Editing a nanobody against a Xenorhabdus carrier domain-containing protein

The target was a carrier domain-containing protein from Xenorhabdus.

Target sequence: MNKYISVVCEELSAILFIEKNGIDEKSSLINELGADSLDVIDLSFNLSKKLKITMPTKSVFAHANDILPESCLARLLDGDILTHEGKGLLIHSCYRYTEEQLNAINTLGDVFGETNVHNWASLCQAVCESNGKSADEVIIGEIEKYCSGILAKS

Starting nanobody, numbered sequentially rather than by an antibody scheme: QVQLVESGGGSVQAGGSLRLSCAASGSTSSVKTYGWFRQAPGKEREGVAALMVEFLVMYYADSVKGRFTVSLDNAKNTVYLQMNSLKPEDTALYYCAAAVRYSRDYLAPENYDYWGQGTQVTVSA

Co-folded model of the target and the binder:
């Protein structure tokens, strides 16, 4: 059904040497499929070529760390531990993390470990549909919008 | 070429805290991973914590999980190691390191390209 899920599964099958039938939308790359950081980097590169998009150079929280003032960043993270508002950023991001995933996500390491096929496919779809924006531009815009929203309610 | 300068070492009683800083200069845009390492007398250098710059993913040795936190101020090119609940076995010379390539083991010293000169941490009982 979703061509982005199919493409991500195809690339993961090739990178990890596992059968495509063993990969589904909820398969986490690192914790379930055994990928490492090099495999994630390879996936990103291959998706960039296949889909003709610019993939992210930084994760959601790496971008947030670079662009947000300390006061806003501190609302999202306590060290490497995600706050409630930090988890909210993930749900509202183009990666489309789900409430079910957040049950297993408490730290930045958990975000990396629990990122799944659905998340990568969602990113790819959002960038393809963005009228020529890079993934970094999409992600940065989402962070700024989310942080403006939480600061307006404080 | 990346230059690394550690600071913030010192002496503290068990249960106390210290914050180490590592100021990076030079070709810092090429750095993929920062690491903190330590070497106690008579022991091999061991990985303590590491941070992947592009993903903001952090790795910790089991002996320091929950007590130490690595962080990055990318605008200042400065890496921090917040050390809480310090124990006498944390006594060591602490080194900052930088890698310009990804690897499979971020706590392995052989995967790092650039090193600081170290800052001493001493924890008394």
């Amino acid at each position: 059904m979703n061509k982005y899920i199919s493409v991500v599964c195809e690339e993961l099958s090739a990178i990890l040497f596992i059968e495509k039938n063993g990969i589904d939308e909820k398969s986490s790359l690192i914790n379930e499929l055994g990928a490492d950081s090099l495999d994630v980097i390879d996936l990103s590169f291959n998706l960039s070529k296949k889909l003709k998009i610019t993939m992210p150079t930084k994760s959601v929280f790496a971008h947030a760390n670079d662009i947000l003032p300390e006061s806003c960043l501190a609302r999202l993270l306590d060290g490497d531990i995600l706050t409630h508002e930090g988890k909210g950023l993930l749900i509202h991001s183009c990666y489309r993390y789900t409430e079910e995933q957040l049950n297993a996500i408490n730290t930045l390491g958990d975000v990396f470990g629990e990122t799944n096929v659905h998340n990568w496919a969602s990113l790819c779809q959002a960038v393809c549909e963005s009228n020529g924006k890079s993934a970094d531009e999409v992600i940065i815009g989402e962070i700024e919008k989310y942080c403006s929203g939480i600061l307006a309610k404080s | 070429q990346v230059q690394l300068v550690e600071s913030g070492g010192g002496s503290v009683q068990a249960g106390g805290s210290l914050r180490l800083s590592c100021a990076a200069s030079g070709s810092t845009s090429s750095v993929k991973t920062y690491g903190w390492f330590r070497q106690a007398p008579g022991k091999e250098r061991e990985g303590v914590a590491a941070l992947m710059v592009e993903f903001l993913v952090m790795y910790y040795a089991d002996s320091v999980k929950g007590r130490f936190t690595v962080s990055l101020d990318n605008a200042k090119n400065t890496v921090y190691l917040q050390m809480n609940s310090l124990k006498p076995e944390d006594t060591a010379l602490y080194y900052c390191a930088a890698a310009v390539r990804y690897s499979r083991d971020y706590l392995a010293p052989e995967n790092y390209d650039y090193w600081g000169q170290g800052t001493q941490v001493t924890v008394s009982a």

All structures and outcomes came from comparing computed models of the interface, and none was measured.

The first candidate, R104Y+Y106F, was a far poorer predicted binder than the starting design, which remained the template for further edits. In the binder's CDR3, R104 had formed a salt bridge with target D36 and leaned on L38, while Y106 had hydrogen-bonded to target S37. The edits removed the charge and the hydroxyl suited to those bonds, but the candidate could not be placed reliably, so the cause was uncertain.

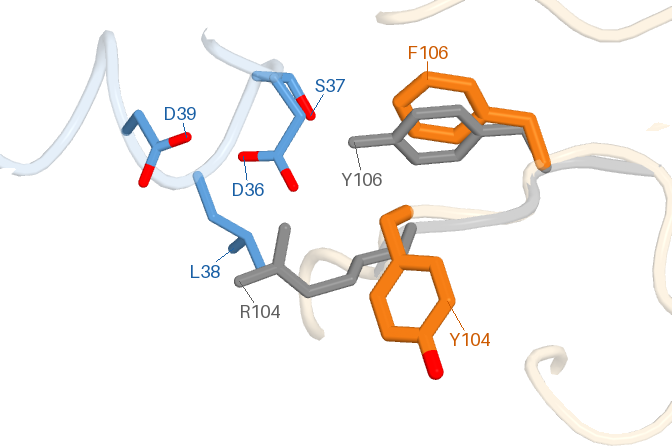
R104Y+Y106F laid onto the template's pose near target D36, S37 and L38, with old side chains gray, new ones orange and target residues blue. These views use one predicted model apiece and draw its polar contacts as dashes; the text follows the consensus of the predictions, so the two can differ.

With E54P+L56F, in CDR2, predicted binding was improved, and this candidate became the template. Binder P54 kept the backbone hydrogen bond to target S59. Binder F56 lay against the same helical target residues as the leucine had (F61, A62, N65 and L108), and its larger ring plausibly filled this mostly nonpolar patch better. Nearby, binder M52 gained contact with target F112.

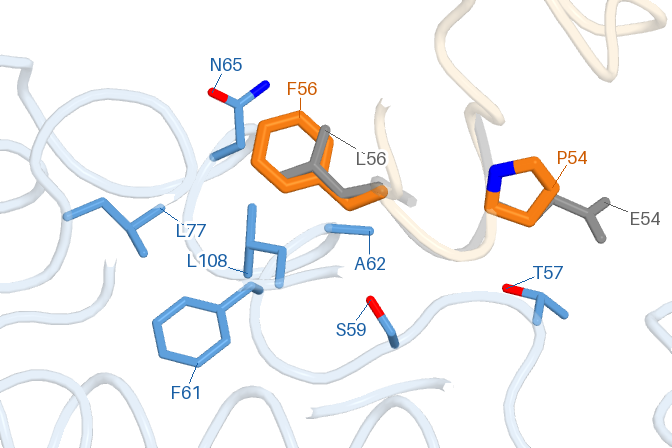
E54P+L56F with target S59, F61, A62, N65 and L108.

M58I+Y106T scored far below the template. Binder M58, in CDR2, had rested on target L108, and binder Y106 had bonded to target S37. Threonine's hydroxyl has a much shorter reach than tyrosine's, and isoleucine is less flexible than methionine. Either could have mattered, as no dependable model of the complex emerged.

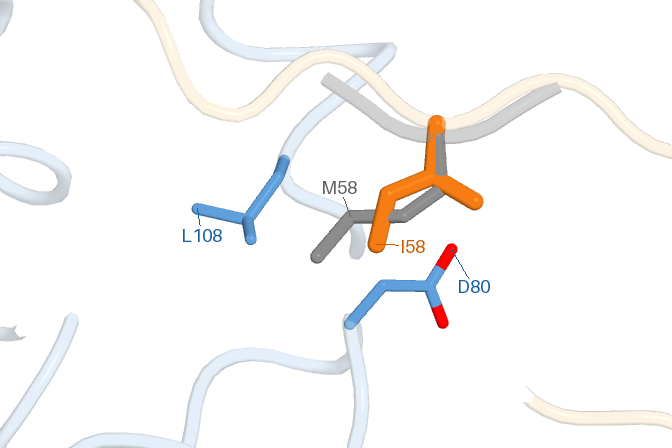
M58I laid onto the template's pose beside target D80 and L108.

For M58S+R104V, predicted binding was greatly reduced. Serine offered little of the nonpolar surface that binder M58 had set against target L108, and valine could not replace the salt bridge from binder R104 to target D36. The binder's placement was again uncertain, and the two effects could not be separated.

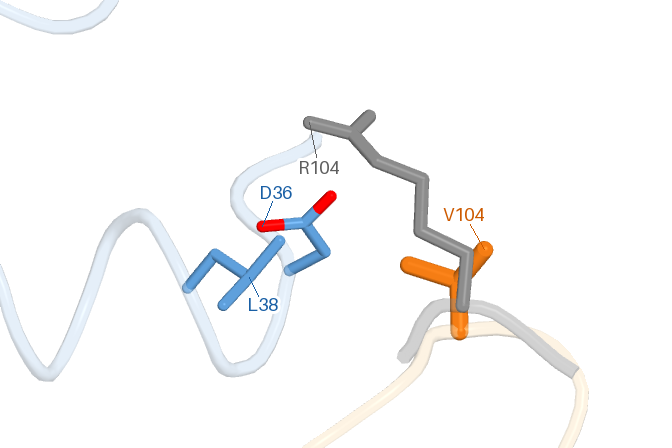
R104V laid onto the template's pose beside target D36 and L38.

P54G+F56L was a poorer predicted binder. Glycine preserved the backbone bond to target S59, but the smaller leucine no longer reached target F61. Binder M58 lost its packing on target L108, framework L72 its hydrogen bond to target N65, and framework N74 its packing on target D66. New contacts, including a salt bridge from binder R104 to target D39, evidently did not compensate.

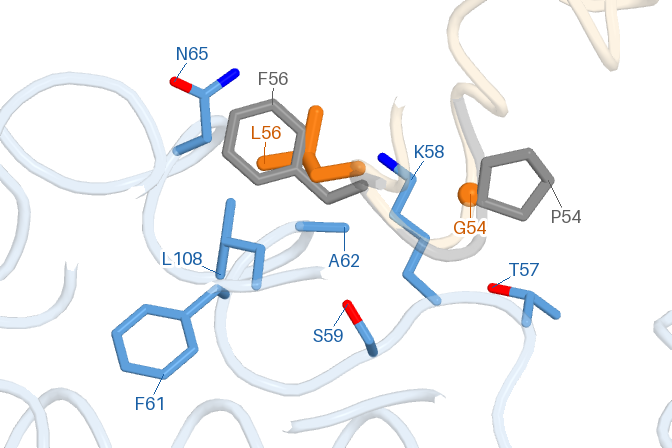
P54G+F56L with target S59, F61, A62, N65 and L108.

The candidate F55Y+V57L was expected to be a weaker binder than the template. Binder F55 had nestled among target S37, V40, I41 and F112. Tyrosine kept the last two and the backbone bond to target S59, but lost S37 and V40, perhaps because its hydroxyl suited this greasy site poorly. Binder L57 still met target F112, while binder M52 lost that contact and M58 gained one with target D80. The bulkier leucine may therefore have contributed too.

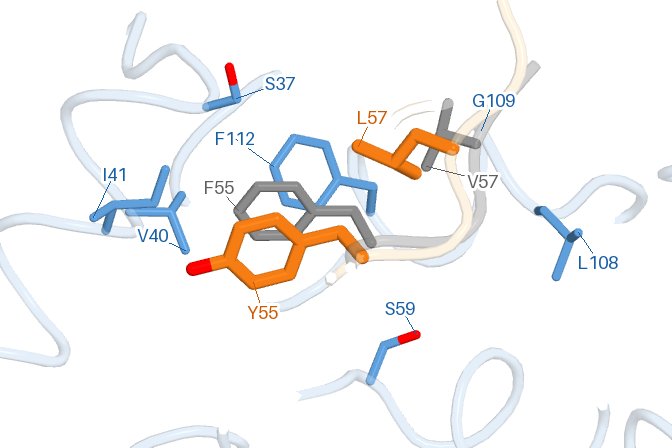
F55Y+V57L with target S37, V40, I41 and F112.

P54E, made alone, scored far above the template and replaced it. Both residues made the same backbone bond to target S59, so the contacts did not explain the gain, although proline's ring may have restricted the loop unfavorably. The new template differed from the start only by L56F, which showed that the phenylalanine had earned the earlier improvement in spite of the proline.

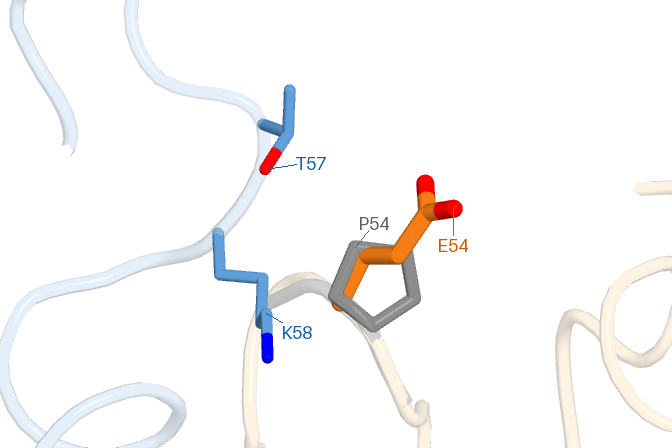
P54E beside target T57 and K58.

Next came E54P+Y106R, and predicted binding was sharply reduced. The backbone bond to target S59 persisted, and binder R106 hydrogen-bonded to target S37, which the tyrosine had only grazed in this template. Since proline at binder position 54 had already proved costly by itself, this result said little about the arginine.

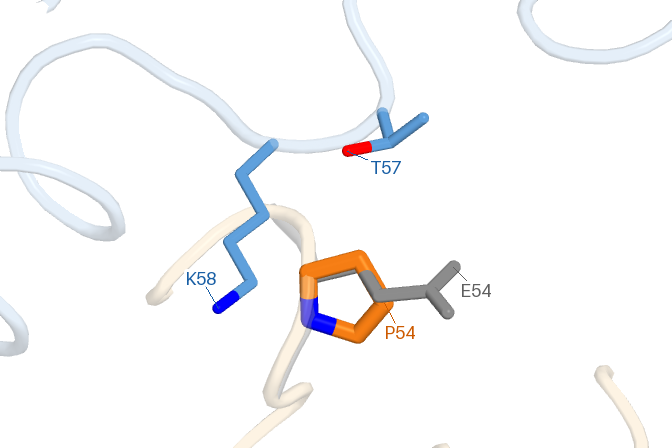
E54P beside target T57 and K58.

V57T+M58P was a much poorer predicted binder. Binder V57 and M58 had covered target F112 and L108, respectively, whereas neither replacement held a lasting contact. The binder shifted on the target, and its F55 lost touch with target S37. Threonine resembles valine in shape but brings a hydroxyl to a nonpolar contact, and proline constrains the backbone, so either might have unsettled CDR2.

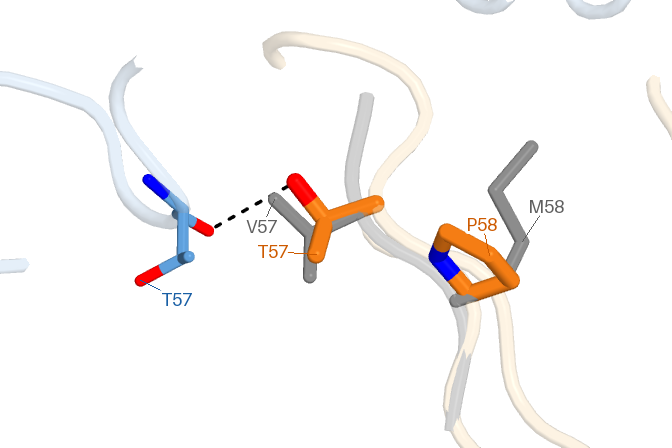
V57T+M58P near target T57, with the old binder laid onto the new pose.

M52T+F55H scored far below the template. The binder moved, and its H55 lay against target P56 and K58, having left the site formed by S37, V40, I41 and F112 and lost the backbone bond to target S59. Binder T52 dropped the methionine's faint contacts with target S37 and F112, and framework N74 stopped packing against target D66. The smaller, more polar histidine was probably a poor anchor, though it was not tried alone.

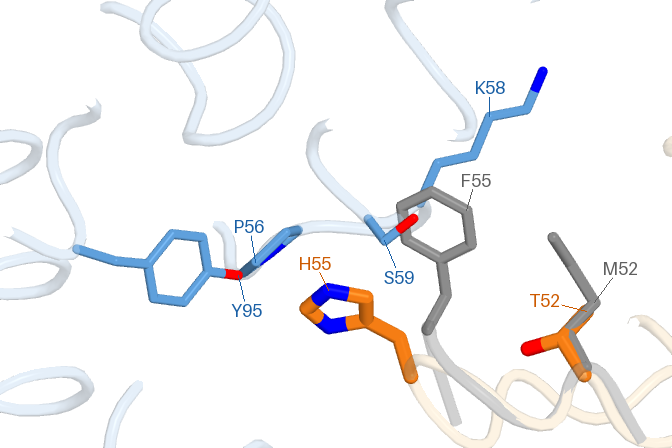
M52T+F55H near target P56, K58 and S59, with the old binder laid onto the new pose.

With E54F+F56M, the nanobody was expected to be a much weaker binder. No trustworthy arrangement of the complex was found. Binder E54 had held target S59 through its backbone, so a bulky ring there had no obvious role, and flexible methionine may have fitted target F61, A62, N65 and L108 less well than the flat ring of binder F56.

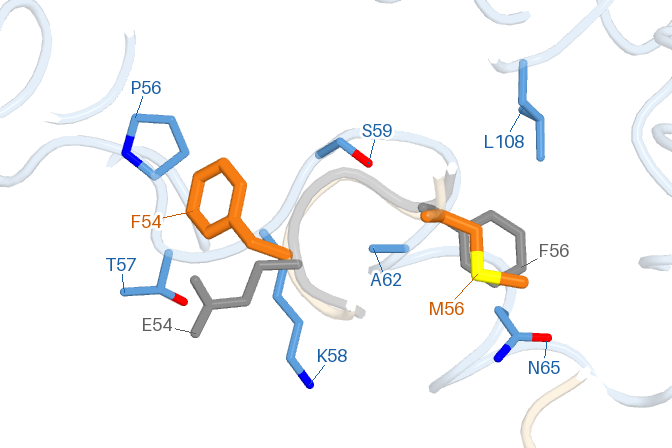
E54F+F56M with target K58, S59, A62, N65 and L108.

F56N+Y59F greatly reduced predicted binding, leaving the binder without a reliable placement. Binder Y59 had only brushed target F112, whereas binder F56 had covered the patch around target F61 and L108. Putting a small polar amide on that patch seemed the likelier cause, though the pair could not establish it.

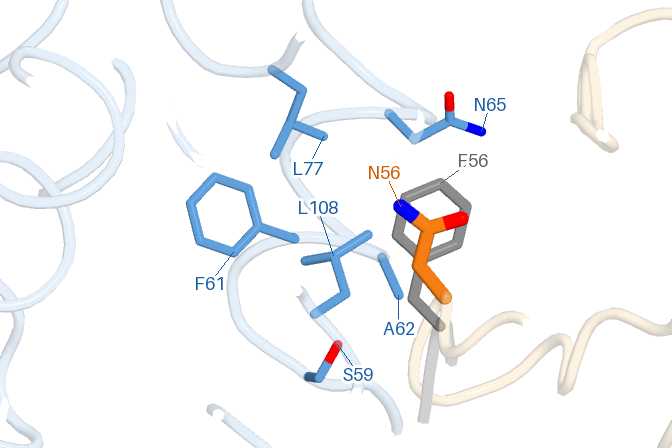
F56N laid onto the template's pose among target F61, A62, N65 and L108.

V53I+F56L gave a far poorer predicted binder. Binder position 53 stayed at the fringe of target A62, and leucine this time touched all four of the phenylalanine's partners. Packing against target S37 passed from binder F55 to M52. These small differences hardly explained so large a drop, but it agreed with the earlier advantage of phenylalanine over leucine.

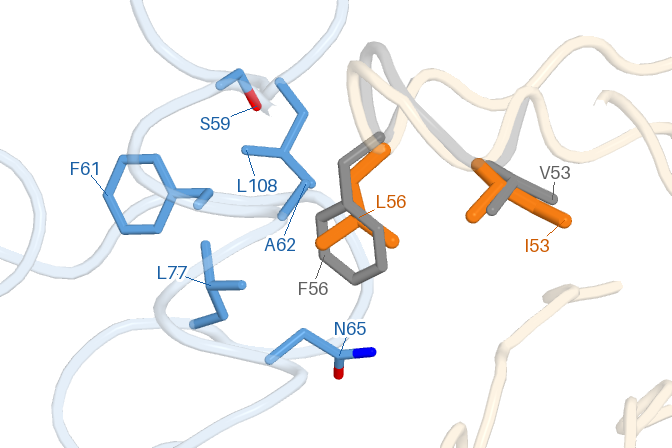
V53I+F56L with target F61, A62, N65 and L108.

T33V+M58P was a better predicted binder and became the template. Binder P58 kept the contact with target L108 and added D80, while framework Y60 gained both packing and a hydrogen bond with that aspartate. Binder M52 took over the packing against target S37 from binder F55. Position 33, in CDR1, had no persistent target contact before or after, though an indirect contribution remained possible. Because proline at 58 was accommodated here, V57T became the likelier source of the earlier loss with V57T+M58P.

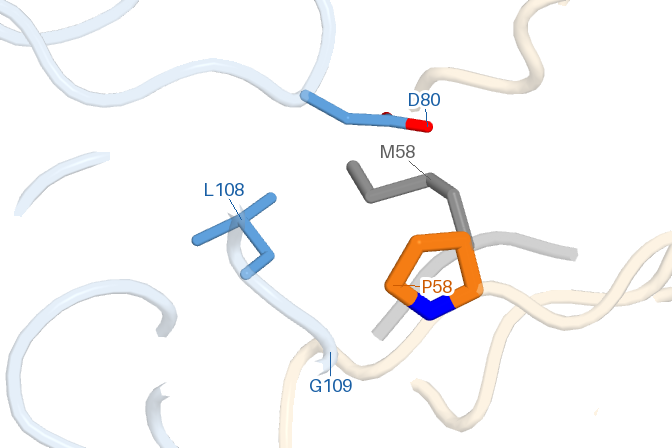
M58P with target D80, L108 and G109.

F56V+V57M scored far below this template. Valine was probably too short to span the patch between target F61 and L108 as binder F56 had, and methionine put a long chain where compact binder V57 had met target F112. The modelled complex was too uncertain to confirm either idea.

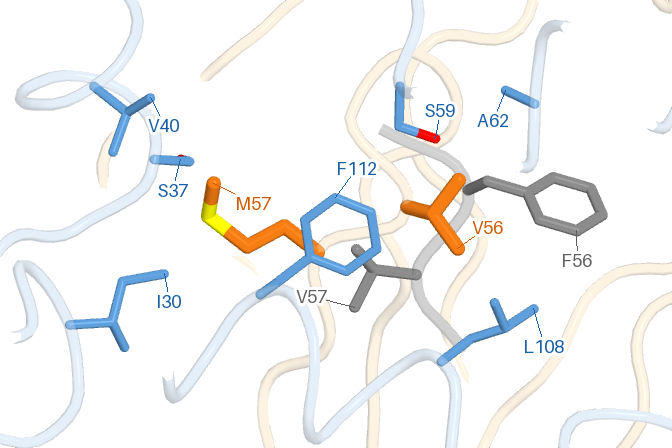
F56V+V57M with target V40, A62, L108 and F112.

After F56Y, predicted binding was essentially unchanged, and the template was kept. Tyrosine retained the contacts with target F61, A62, N65 and L108 and added a hydrogen bond to N65. That bond may only have repaid the cost of taking the hydroxyl out of water.

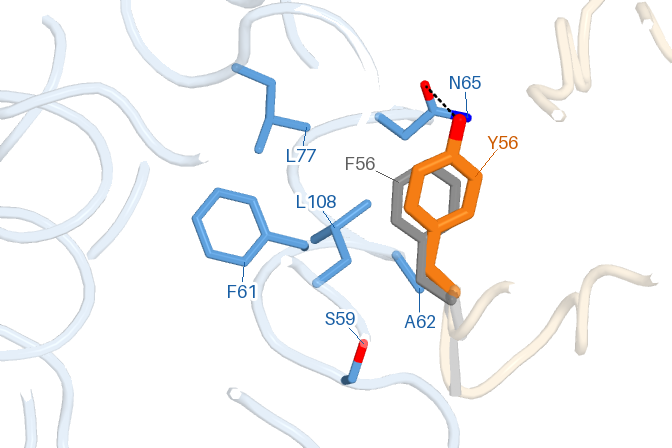
F56Y with target F61, A62, N65 and L108.

The best design overall carried T33V+L56F+M58P and was a far better predicted binder than the start, with a confidently modelled interface.

Final sequence: QVQLVESGGGSVQAGGSLRLSCAASGSTSSVKVYGWFRQAPGKEREGVAALMVEFFVPYYADSVKGRFTVSLDNAKNTVYLQMNSLKPEDTALYYCAAAVRYSRDYLAPENYDYWGQGTQVTVSA

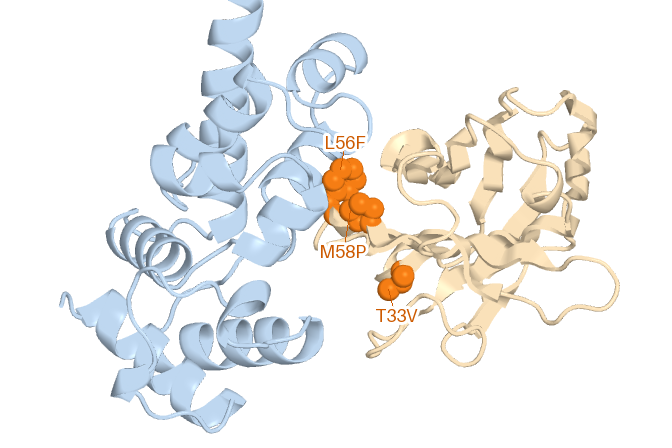
The whole final complex, with the target pale blue, the binder pale orange and the side chains changed by T33V+L56F+M58P as orange spheres.

The predictions favored a binder whose CDR2 covered two largely nonpolar areas of the target. Binder F55 sat on target V40, I41 and F112, supported by M52 and a compact V57 from the same loop. Binder position 56 did best with an aromatic ring, phenylalanine or tyrosine, against target F61, A62, N65 and L108. Binder position 54 bonded to target S59 through its backbone, yet glutamate was strongly preferred to proline. Proline did suit binder position 58, at least alongside V33, where it and Y60 engaged target D80.

Around this core, the favored design kept binder Y102 on target L38 and I41, a positive R104 opposite target D36, and hydrogen bonds from binder Y106, L72 and N74 to target S37, N65 and D66, respectively. The predictions argued against proline at binder position 54 and non-aromatic residues at 56. Less certainly, because the evidence came only from paired edits, they also disfavored more polar rings at 55, larger or polar side chains at 57, and replacing R104 or Y106.